Designing a minibinder against an MBL fold metallo-hydrolase

The target was a metallo-β-lactamase (MBL) fold hydrolase from the Microgenomates group, possibly one domain of a larger protein. Its site spanned exposed β-strands, nearby loops and a short stretch of helix.

Target sequence: MELSYHGHAAFKLKGSAGTVVTDPFNQHVGLELPSLSADVITVSHHHDDHDNVSAVSGTSRRDRPFIIDQAGEYEVAGISVFGVPSFHDDSQGSERGPNIIFTVLIDGVKVCHLGDLGHQLDKTTRDDIGQVDILLCPVGGTYTIGPEEAISVIAALEPSIVVPMHFRTDRHDQNMFGQLKTLTEFVHKFGTDEPEHLPKLRAEADRLPEETQLVVLSHPG

Starting binder, 94 residues: MLSLADEVREGFILYYGYFERLLERVEEEEDPAPYERRLKLYREAREALYEAAEEDDADEAEVEEAFDRLQREHEELFELYYEFYRRRFRRLLR

Modelled complex:
Amino acid sequence: MELSYHGHAAFKLKGSAGTVVTDPFNQHVGLELPSLSADVITVSHHHDDHDNVSAVSGTSRRDRPFIIDQAGEYEVAGISVFGVPSFHDDSQGSERGPNIIFTVLIDGVKVCHLGDLGHQLDKTTRDDIGQVDILLCPVGGTYTIGPEEAISVIAALEPSIVVPMHFRTDRHDQNMFGQLKTLTEFVHKFGTDEPEHLPKLRAEADRLPEETQLVVLSHPG
Amino acid sequence: MLSLADEVREGFILYYGYFERLLERVEEEEDPAPYERRLKLYREAREALYEAAEEDDADEAEVEEAFDRLQREHEELFELYYEFYRRRFRRLLR
């Protein structure tokens, strides 16, 4: 399978059976979302910076992507998707509402997207998520867990690979997102001297690292 | 390009029984009866969809109606379990 990052919480997962796009964002984020196509869209929650599904076109197989925006277990186009309920804050959703943690099984690789998770994971939620190969983890704070909390979540899930997301960039709208923590701050707290920087990640189920590796994905926009 | 009936019949769109595993957690802390009732409706809606899509010449309007019904029951289950998790987290904070 192949993983590319398009900024904020938007990823494209490309496998032999089909393609998934996560949390497509709108123009108010300040980033530019490229023209994407997918068989499936996962939406962690319905905020404008995560649910711009009309921006993603269908494929030769189908006119419009199949949208998954609720907890449950699905299989679409030979891709398995599992959604676990969580919250966008540390007050059980009273401030920022619900958040769904999606695990996508594609080409034998389990990719867990935390969305805008606002709290630490309890044992029940960790057991429901299960084993994680690639963790897509928010690290920006303010609206999500920040760098310190992200370290604890990573330690609890023990992924083979962690990819940070939802951190401040110069391209973000600074009025809405200027208070997010930076990628550099997270990398420093993670404690690796030289994380791998890639334009995209190619992953195979039988060639994953034995110890958690930090991978930073770049995006052109 | 596959029709909805083709996608269901060929297994390109499947809904699994995830909510049944969650019932065991509900039974540990709350009355499971409302959840069991909704699960029954969900299973019936899911079966109705697979039955409607079973034949090669399935009526697409009938399949779409069955699919809409299943999605509504799935939404009801999601809301029910989401509120369970909210109450559970409140209890753990006490």

All structures and binding outcomes here were predictions, untested by experiment. Each step edited the best binder so far, called the parent sequence, and was judged against it.

Step 1. My guess from the modelling was that Glu7→Gln/Tyr82→Trp/Arg86→His weakened binding. In the parent sequence, Glu7 formed a salt bridge with target Arg62, while Tyr82 and Arg86, on the binder's last helix, both met target Phe87. The variant could not be placed reliably, so the responsible edit stayed unknown.

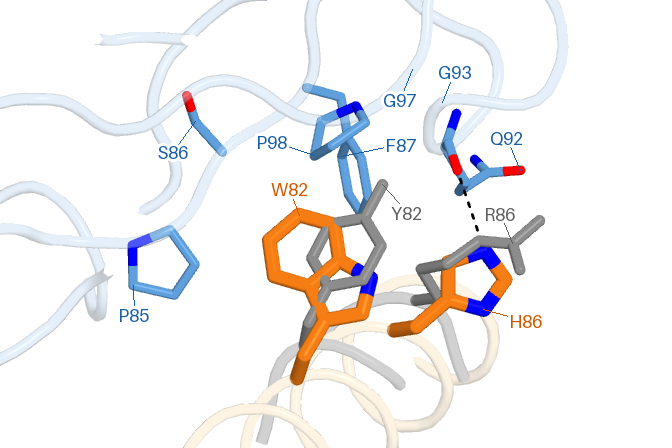
Tyr82→Trp/Arg86→His near target Phe87, Gln92 and Pro98, with old side chains gray, new ones orange and target residues blue. Here and below, any dashes link polar atoms that lie close in one sampled model; the description keeps to bonds found in a majority of the models.

Step 2. One would expect the Phe67→Leu variant to bind about as tightly as the parent sequence. The smaller side chain lost its contact with target Phe66, while binder Tyr18 gained one with target Ala71. The ring seemed dispensable, but the edit was not kept.

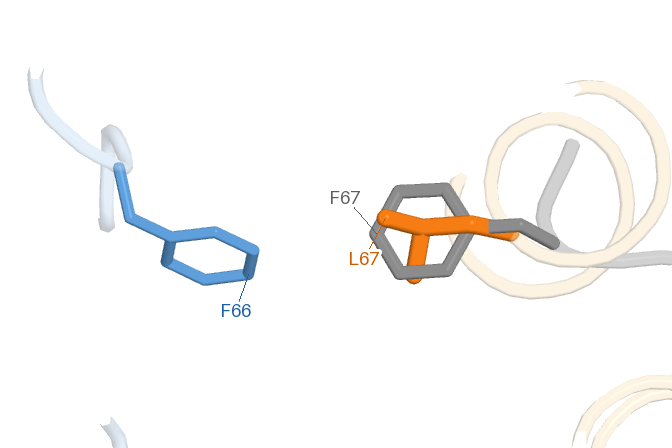
Phe67→Leu beside target Phe66.

Step 3. After Leu2→Ala, predicted affinity was essentially the same. Both side chains, in the binder's opening loop, only grazed target Arg61, so there was probably little to lose. The parent sequence stayed.

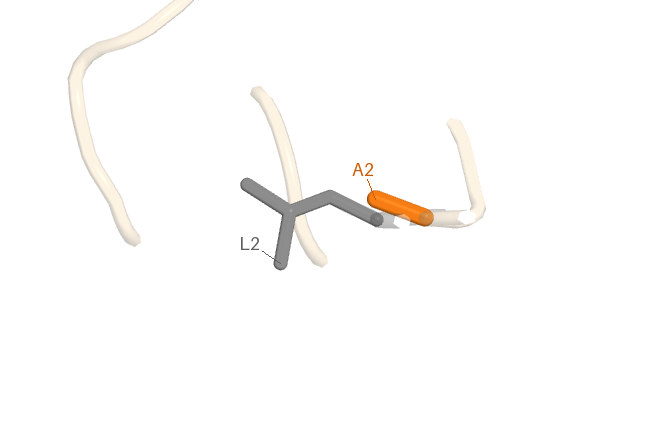
Leu2→Ala, with no target residue near enough to draw.

Step 4. The Met1→Trp/Phe19→Ile/Arg86→Phe variant was predicted to bind far worse. Met1 had rested against the target's Arg61–Asp63 loop, and Phe19 had skimmed target Ala71 and Gly72. Phenylalanine could not replace Arg86's hydrogen bond to the backbone of target Gln92, but no dependable complex emerged to test that explanation.

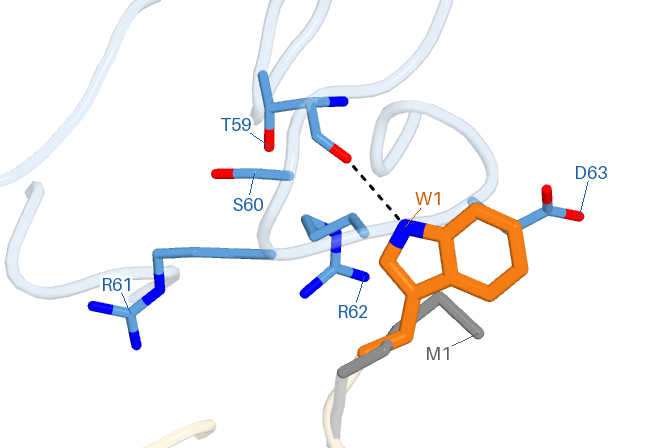
Met1→Trp beside the target's Thr59–Asp63 loop.

Step 5. Our calculations indicated that Leu2→Val/Leu14→Met/Leu93→Tyr was roughly neutral toward complex formation. Binder Val2, Met14 and Phe12 gained backbone hydrogen bonds to target Arg61, Glu75 and Val76, respectively, while Tyr93 stayed peripheral. The added bonds brought no evident benefit, and the edits were dropped.

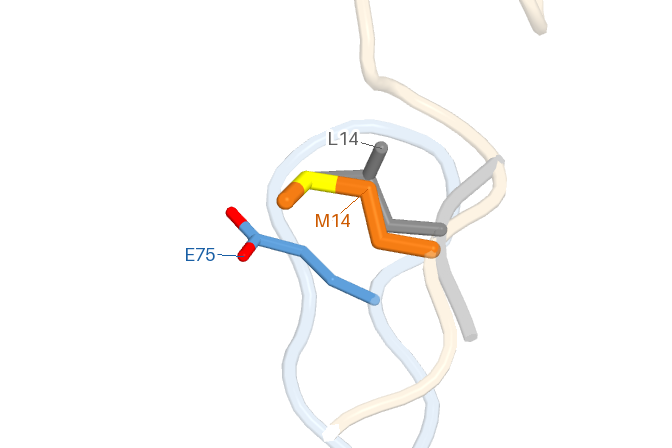
Leu14→Met beside target Glu75.

Step 6. With Tyr16→Asn/Tyr82→Arg/Leu93→Arg, predicted binding weakened sharply. Tyr16 and Leu93 had made only glancing contacts, whereas Tyr82 had lain against target Phe87 and Pro98. A charged side chain may have suited that nonpolar patch poorly, although the variant's placement was too uncertain to tell.

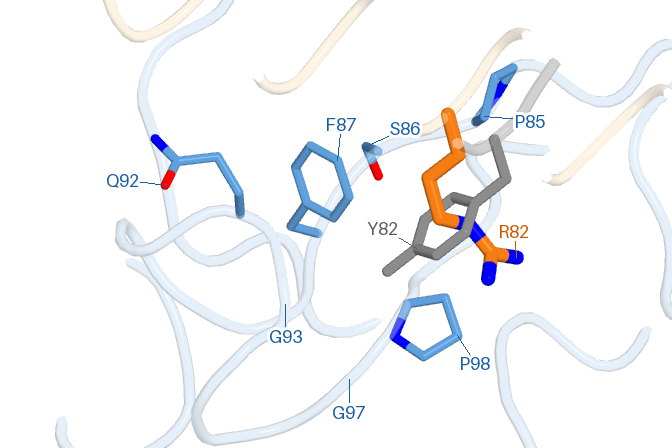
Tyr82→Arg near target Pro85, Phe87 and Pro98.

Step 7. My guess from the predictions was that Glu7→Lys/Tyr85→Arg/Leu93→Glu weakened binding. Lys7 put a positive charge where glutamate had paired with target Arg62, and Arg85 replaced a ring resting on target Pro85. Either could have hurt, and the modelling gave no trustworthy arrangement.

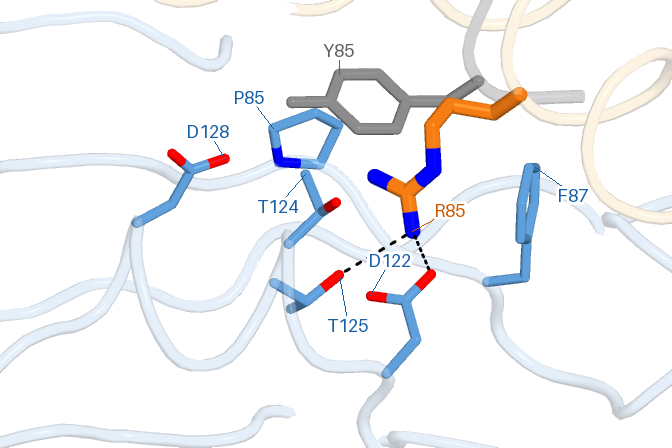
Tyr85→Arg near target Pro85, Phe87 and Asp122.

Step 8. One would expect the Arg21→Val/Arg25→Asn/Arg86→Tyr variant to bind much more weakly. It removed two positive charges from the binder's second helix, including Arg25's salt bridge with target Asp128, and replaced the arginine that reached target Gln92. Without a credible complex, these effects could not be separated.

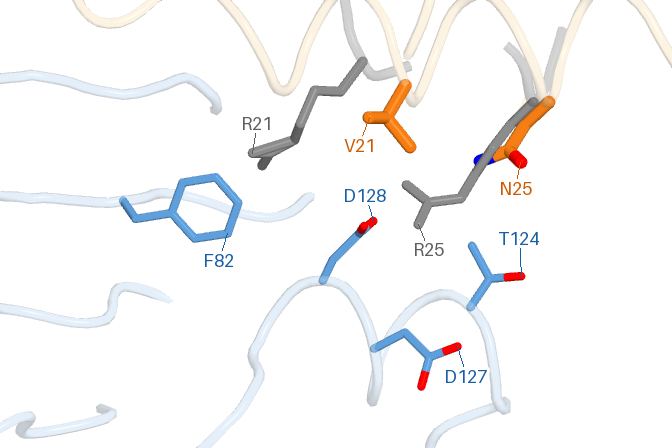
Arg21→Val/Arg25→Asn, laid onto the earlier design's pose, near target Phe82, Thr124 and Asp128.

Step 9. After Phe19→Gln, predicted affinity was much higher. This second-helix position only brushed the target, at Ala71 and Gly72 before and Gly72 and Glu73 afterward. Elsewhere, binder Tyr18 gained a hydrogen bond to target Asp128, and binder Tyr82 one to the backbone of target Asn99. A polar amide may have suited the exposed strand edge better than a bulky ring, letting the binder settle. This became the parent sequence.

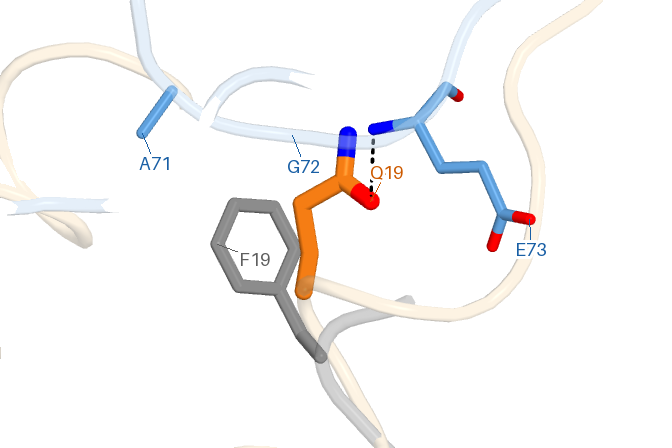
Phe19→Gln beside target Ala71, Gly72 and Glu73.

Step 10. The Leu2→Tyr/Arg25→His/His74→Gln variant was predicted to bind better. Tyr2 kept a backbone bond to target Arg61 and added packing against it. His25 traded the salt bridge with target Asp128 for a hydrogen bond and close contact. Gln74, on the last helix, hydrogen-bonded to target Tyr74 but gave up histidine's contacts with target Gln70 and Ala71. All three edits were carried forward, their individual shares unknown.

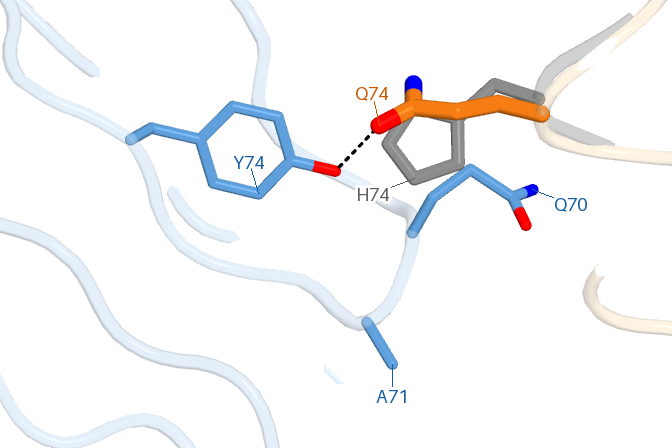
His74→Gln near target Gln70, Ala71 and Tyr74.

Step 11. Our calculations indicated that Glu75→Asp/Tyr82→Ala/Phe89→Arg strongly disfavored complex formation. Binder Glu75 had hardly reached target Gln70, and Phe89 had leaned on target Gln92. Tyr82, however, had covered target Pro85, Phe87 and Pro98 while bonding to Asn99. Alanine could do little of that, making it the likeliest cause, though no reliable structure resulted.

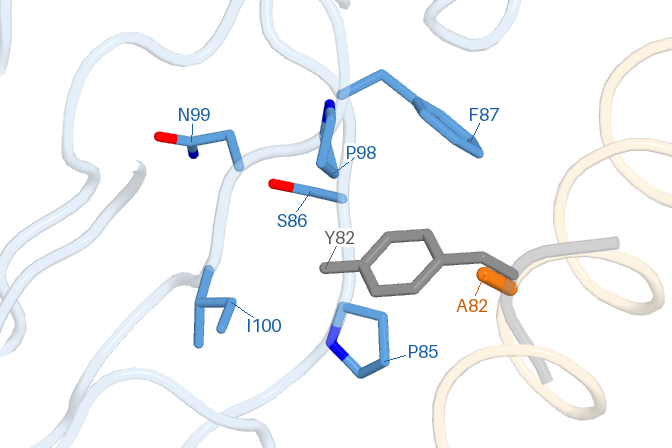
Tyr82→Ala near target Pro85, Phe87, Pro98 and Asn99.

Step 12. With Tyr15→Val/Tyr16→His/Phe89→Ser, predicted binding weakened. On the binder's strand, Val15 lost tyrosine's packing against target Tyr74. His16, just beyond, still touched target Glu73 but lost the hydrogen bonds to it and to target Glu75. Ser89 still met target Gln92, so a loosened strand seemed the better explanation.

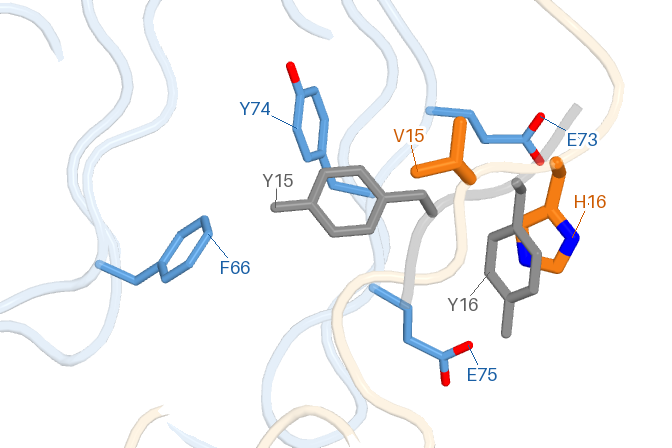
Tyr15→Val/Tyr16→His along target Glu73, Tyr74 and Glu75.

Step 13. My guess from the modelling was that Phe78→Leu/Arg86→Ala/Phe89→Leu strengthened binding. Leu78 stayed on target Ala71 and exchanged Pro85 for Gln70. Ala86 lost the hydrogen bond to target Gln92 but still packed there and on Phe87. Leu89 added target Phe87 and Asp122 to its contacts, and binder Tyr81 picked up target Pro85. Smaller side chains may together have seated the last helix more snugly. This became the parent sequence.

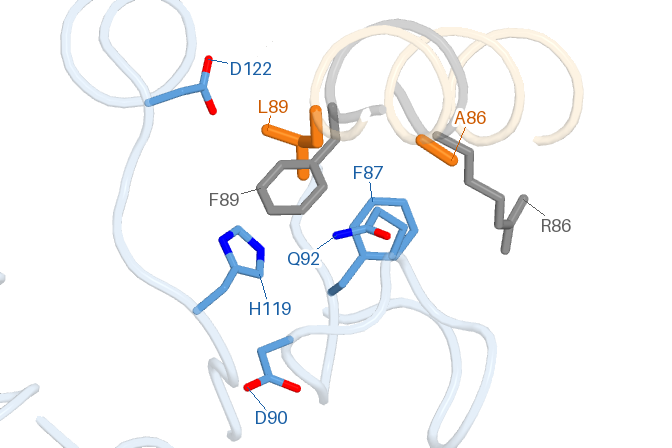
Arg86→Ala/Phe89→Leu near target Phe87, Gln92 and Asp122.

Step 14. One would expect the Tyr15→Ser/Glu75→Arg/Tyr85→Val variant to bind far more weakly. Val85 lost tyrosine's hydrogen bonds to target Asp122 and Thr125, while Arg75 stayed by target Gln70. Ser15 left target Tyr74 for Glu73, and the strand pairing slipped, with binder Ile13 replacing Leu14 opposite target Glu75. The slip may have contributed to the loss.

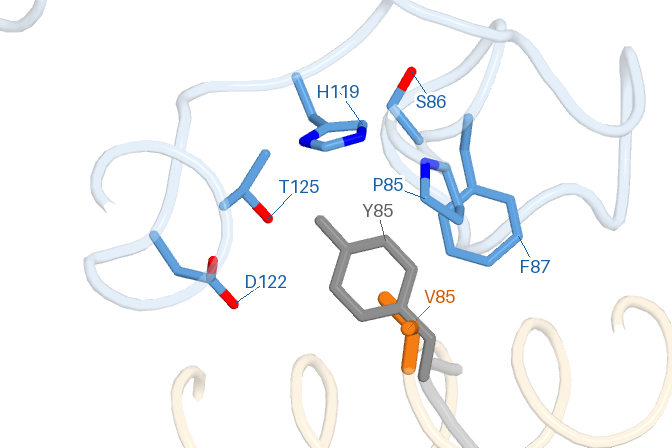
Tyr85→Val near target Phe87, Asp122 and Thr125.

Step 15. After Ile13→Thr/Ala33→Ser/Tyr85→Val, predicted affinity was much lower. Position 33 made no lasting target contact either way. Thr13 lost isoleucine's packing on target Phe66, and the strand slipped again. Val85 touched target Pro85 and Phe87 without hydrogen bonding. Valine is a poor helix former and appeared in both slipped variants, but was never tested alone.

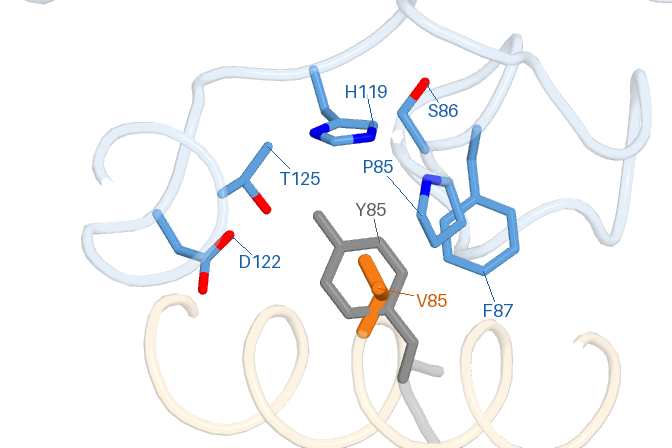
Tyr85→Val near target Pro85, Phe87 and Asp122.

Step 16. The Arg90→Ala variant was expected to bind about equally well. Near the end of the last helix, arginine had rested on target Gln92, which alanine scarcely reached. That contact apparently mattered little, and the parent sequence stayed.

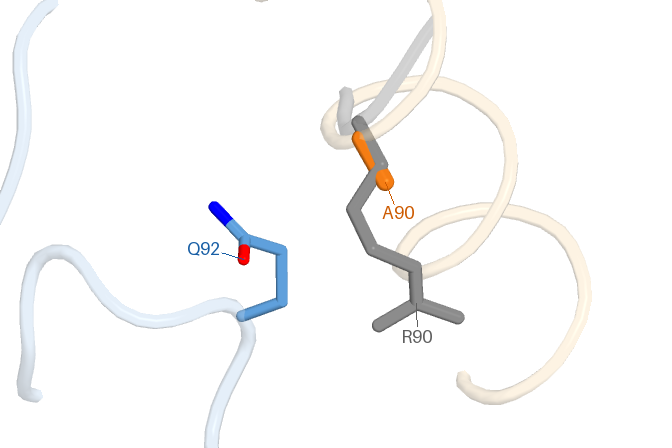
Arg90→Ala beside target Gln92.

Step 17. Our calculations indicated that Tyr16→Asn/Leu78→Tyr/Leu89→Tyr strongly disfavored complex formation. Asn16 lost nearly all of tyrosine's hold on target Glu73–Glu75, and the strand slipped, this time with binder Tyr85 intact. Tyr78 lost target Gln70, and Tyr89 lost target Phe87 and Asp122, suggesting that rings fitted there less well than leucine.

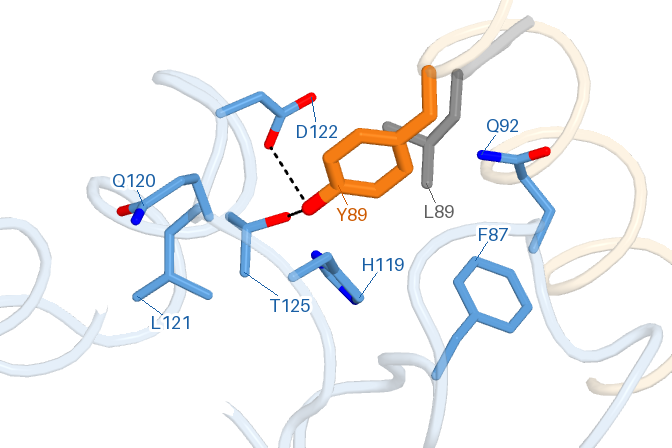
Leu89→Tyr near target Phe87, Gln92 and Asp122.

Step 18. With Tyr85→Leu, predicted binding held about steady. Leucine gave up the hydrogen bonds to target Asp122 and Thr125 but packed against target Pro85 and Phe87. Losing those bonds was therefore unlikely, by itself, to explain the valine variants. The edit was not kept.

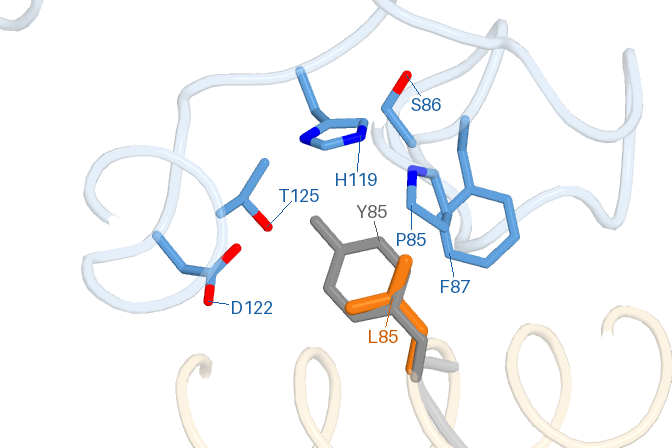
Tyr85→Leu near target Pro85, Phe87, Asp122 and Thr125.

The best design came from step 13 and carried Leu2→Tyr/Phe19→Gln/Arg25→His/His74→Gln/Phe78→Leu/Arg86→Ala/Phe89→Leu. It had a confidently modelled interface and was predicted to bind far better than the starting binder.

Final sequence: MYSLADEVREGFILYYGYQERLLEHVEEEEDPAPYERRLKLYREAREALYEAAEEDDADEAEVEEAFDRLQREQEELLELYYEFYARRLRRLLR

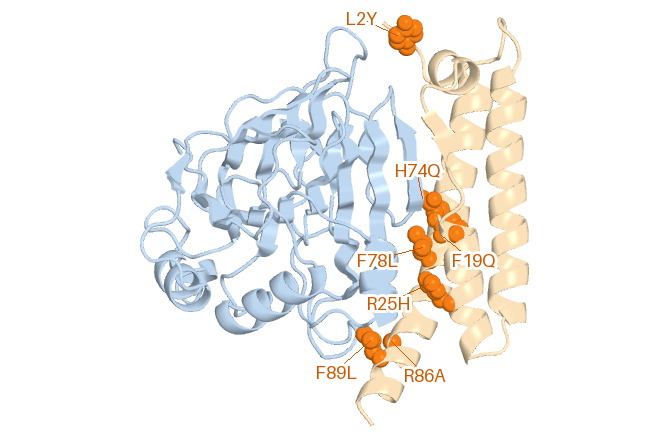
The final complex, with the target pale blue, the binder pale orange and side chains that differ from the start as orange spheres.

The predictions favored a binder whose residues 12–16 paired with target Glu73–Ala77, with hydrophobic Ile13 on target Phe66 and tyrosines at binder positions 15 and 16. Beside that strand, glutamine at 19 was the only edit to improve predicted binding on its own. Binder Tyr18, Arg21 and His25 supplied hydrogen bonds or positive charge to target Asp128, while binder Glu7 and Arg88 complemented target Arg62 and Asp122.

Along the binder's last helix, the predictions favored keeping Tyr82 over the target's Pro85, Phe87 and Pro98 patch, with polar Gln74 and the compact combination of Leu78, Ala86 and Leu89. Position 85 accepted tyrosine or leucine, and positions 2, 67 and 90 tolerated smaller side chains. The changes to avoid, all seen only alongside other edits, were replacing Tyr82 or Glu7, shrinking Tyr15 or Tyr16, putting valine or arginine at 85, and returning rings to 78 and 89.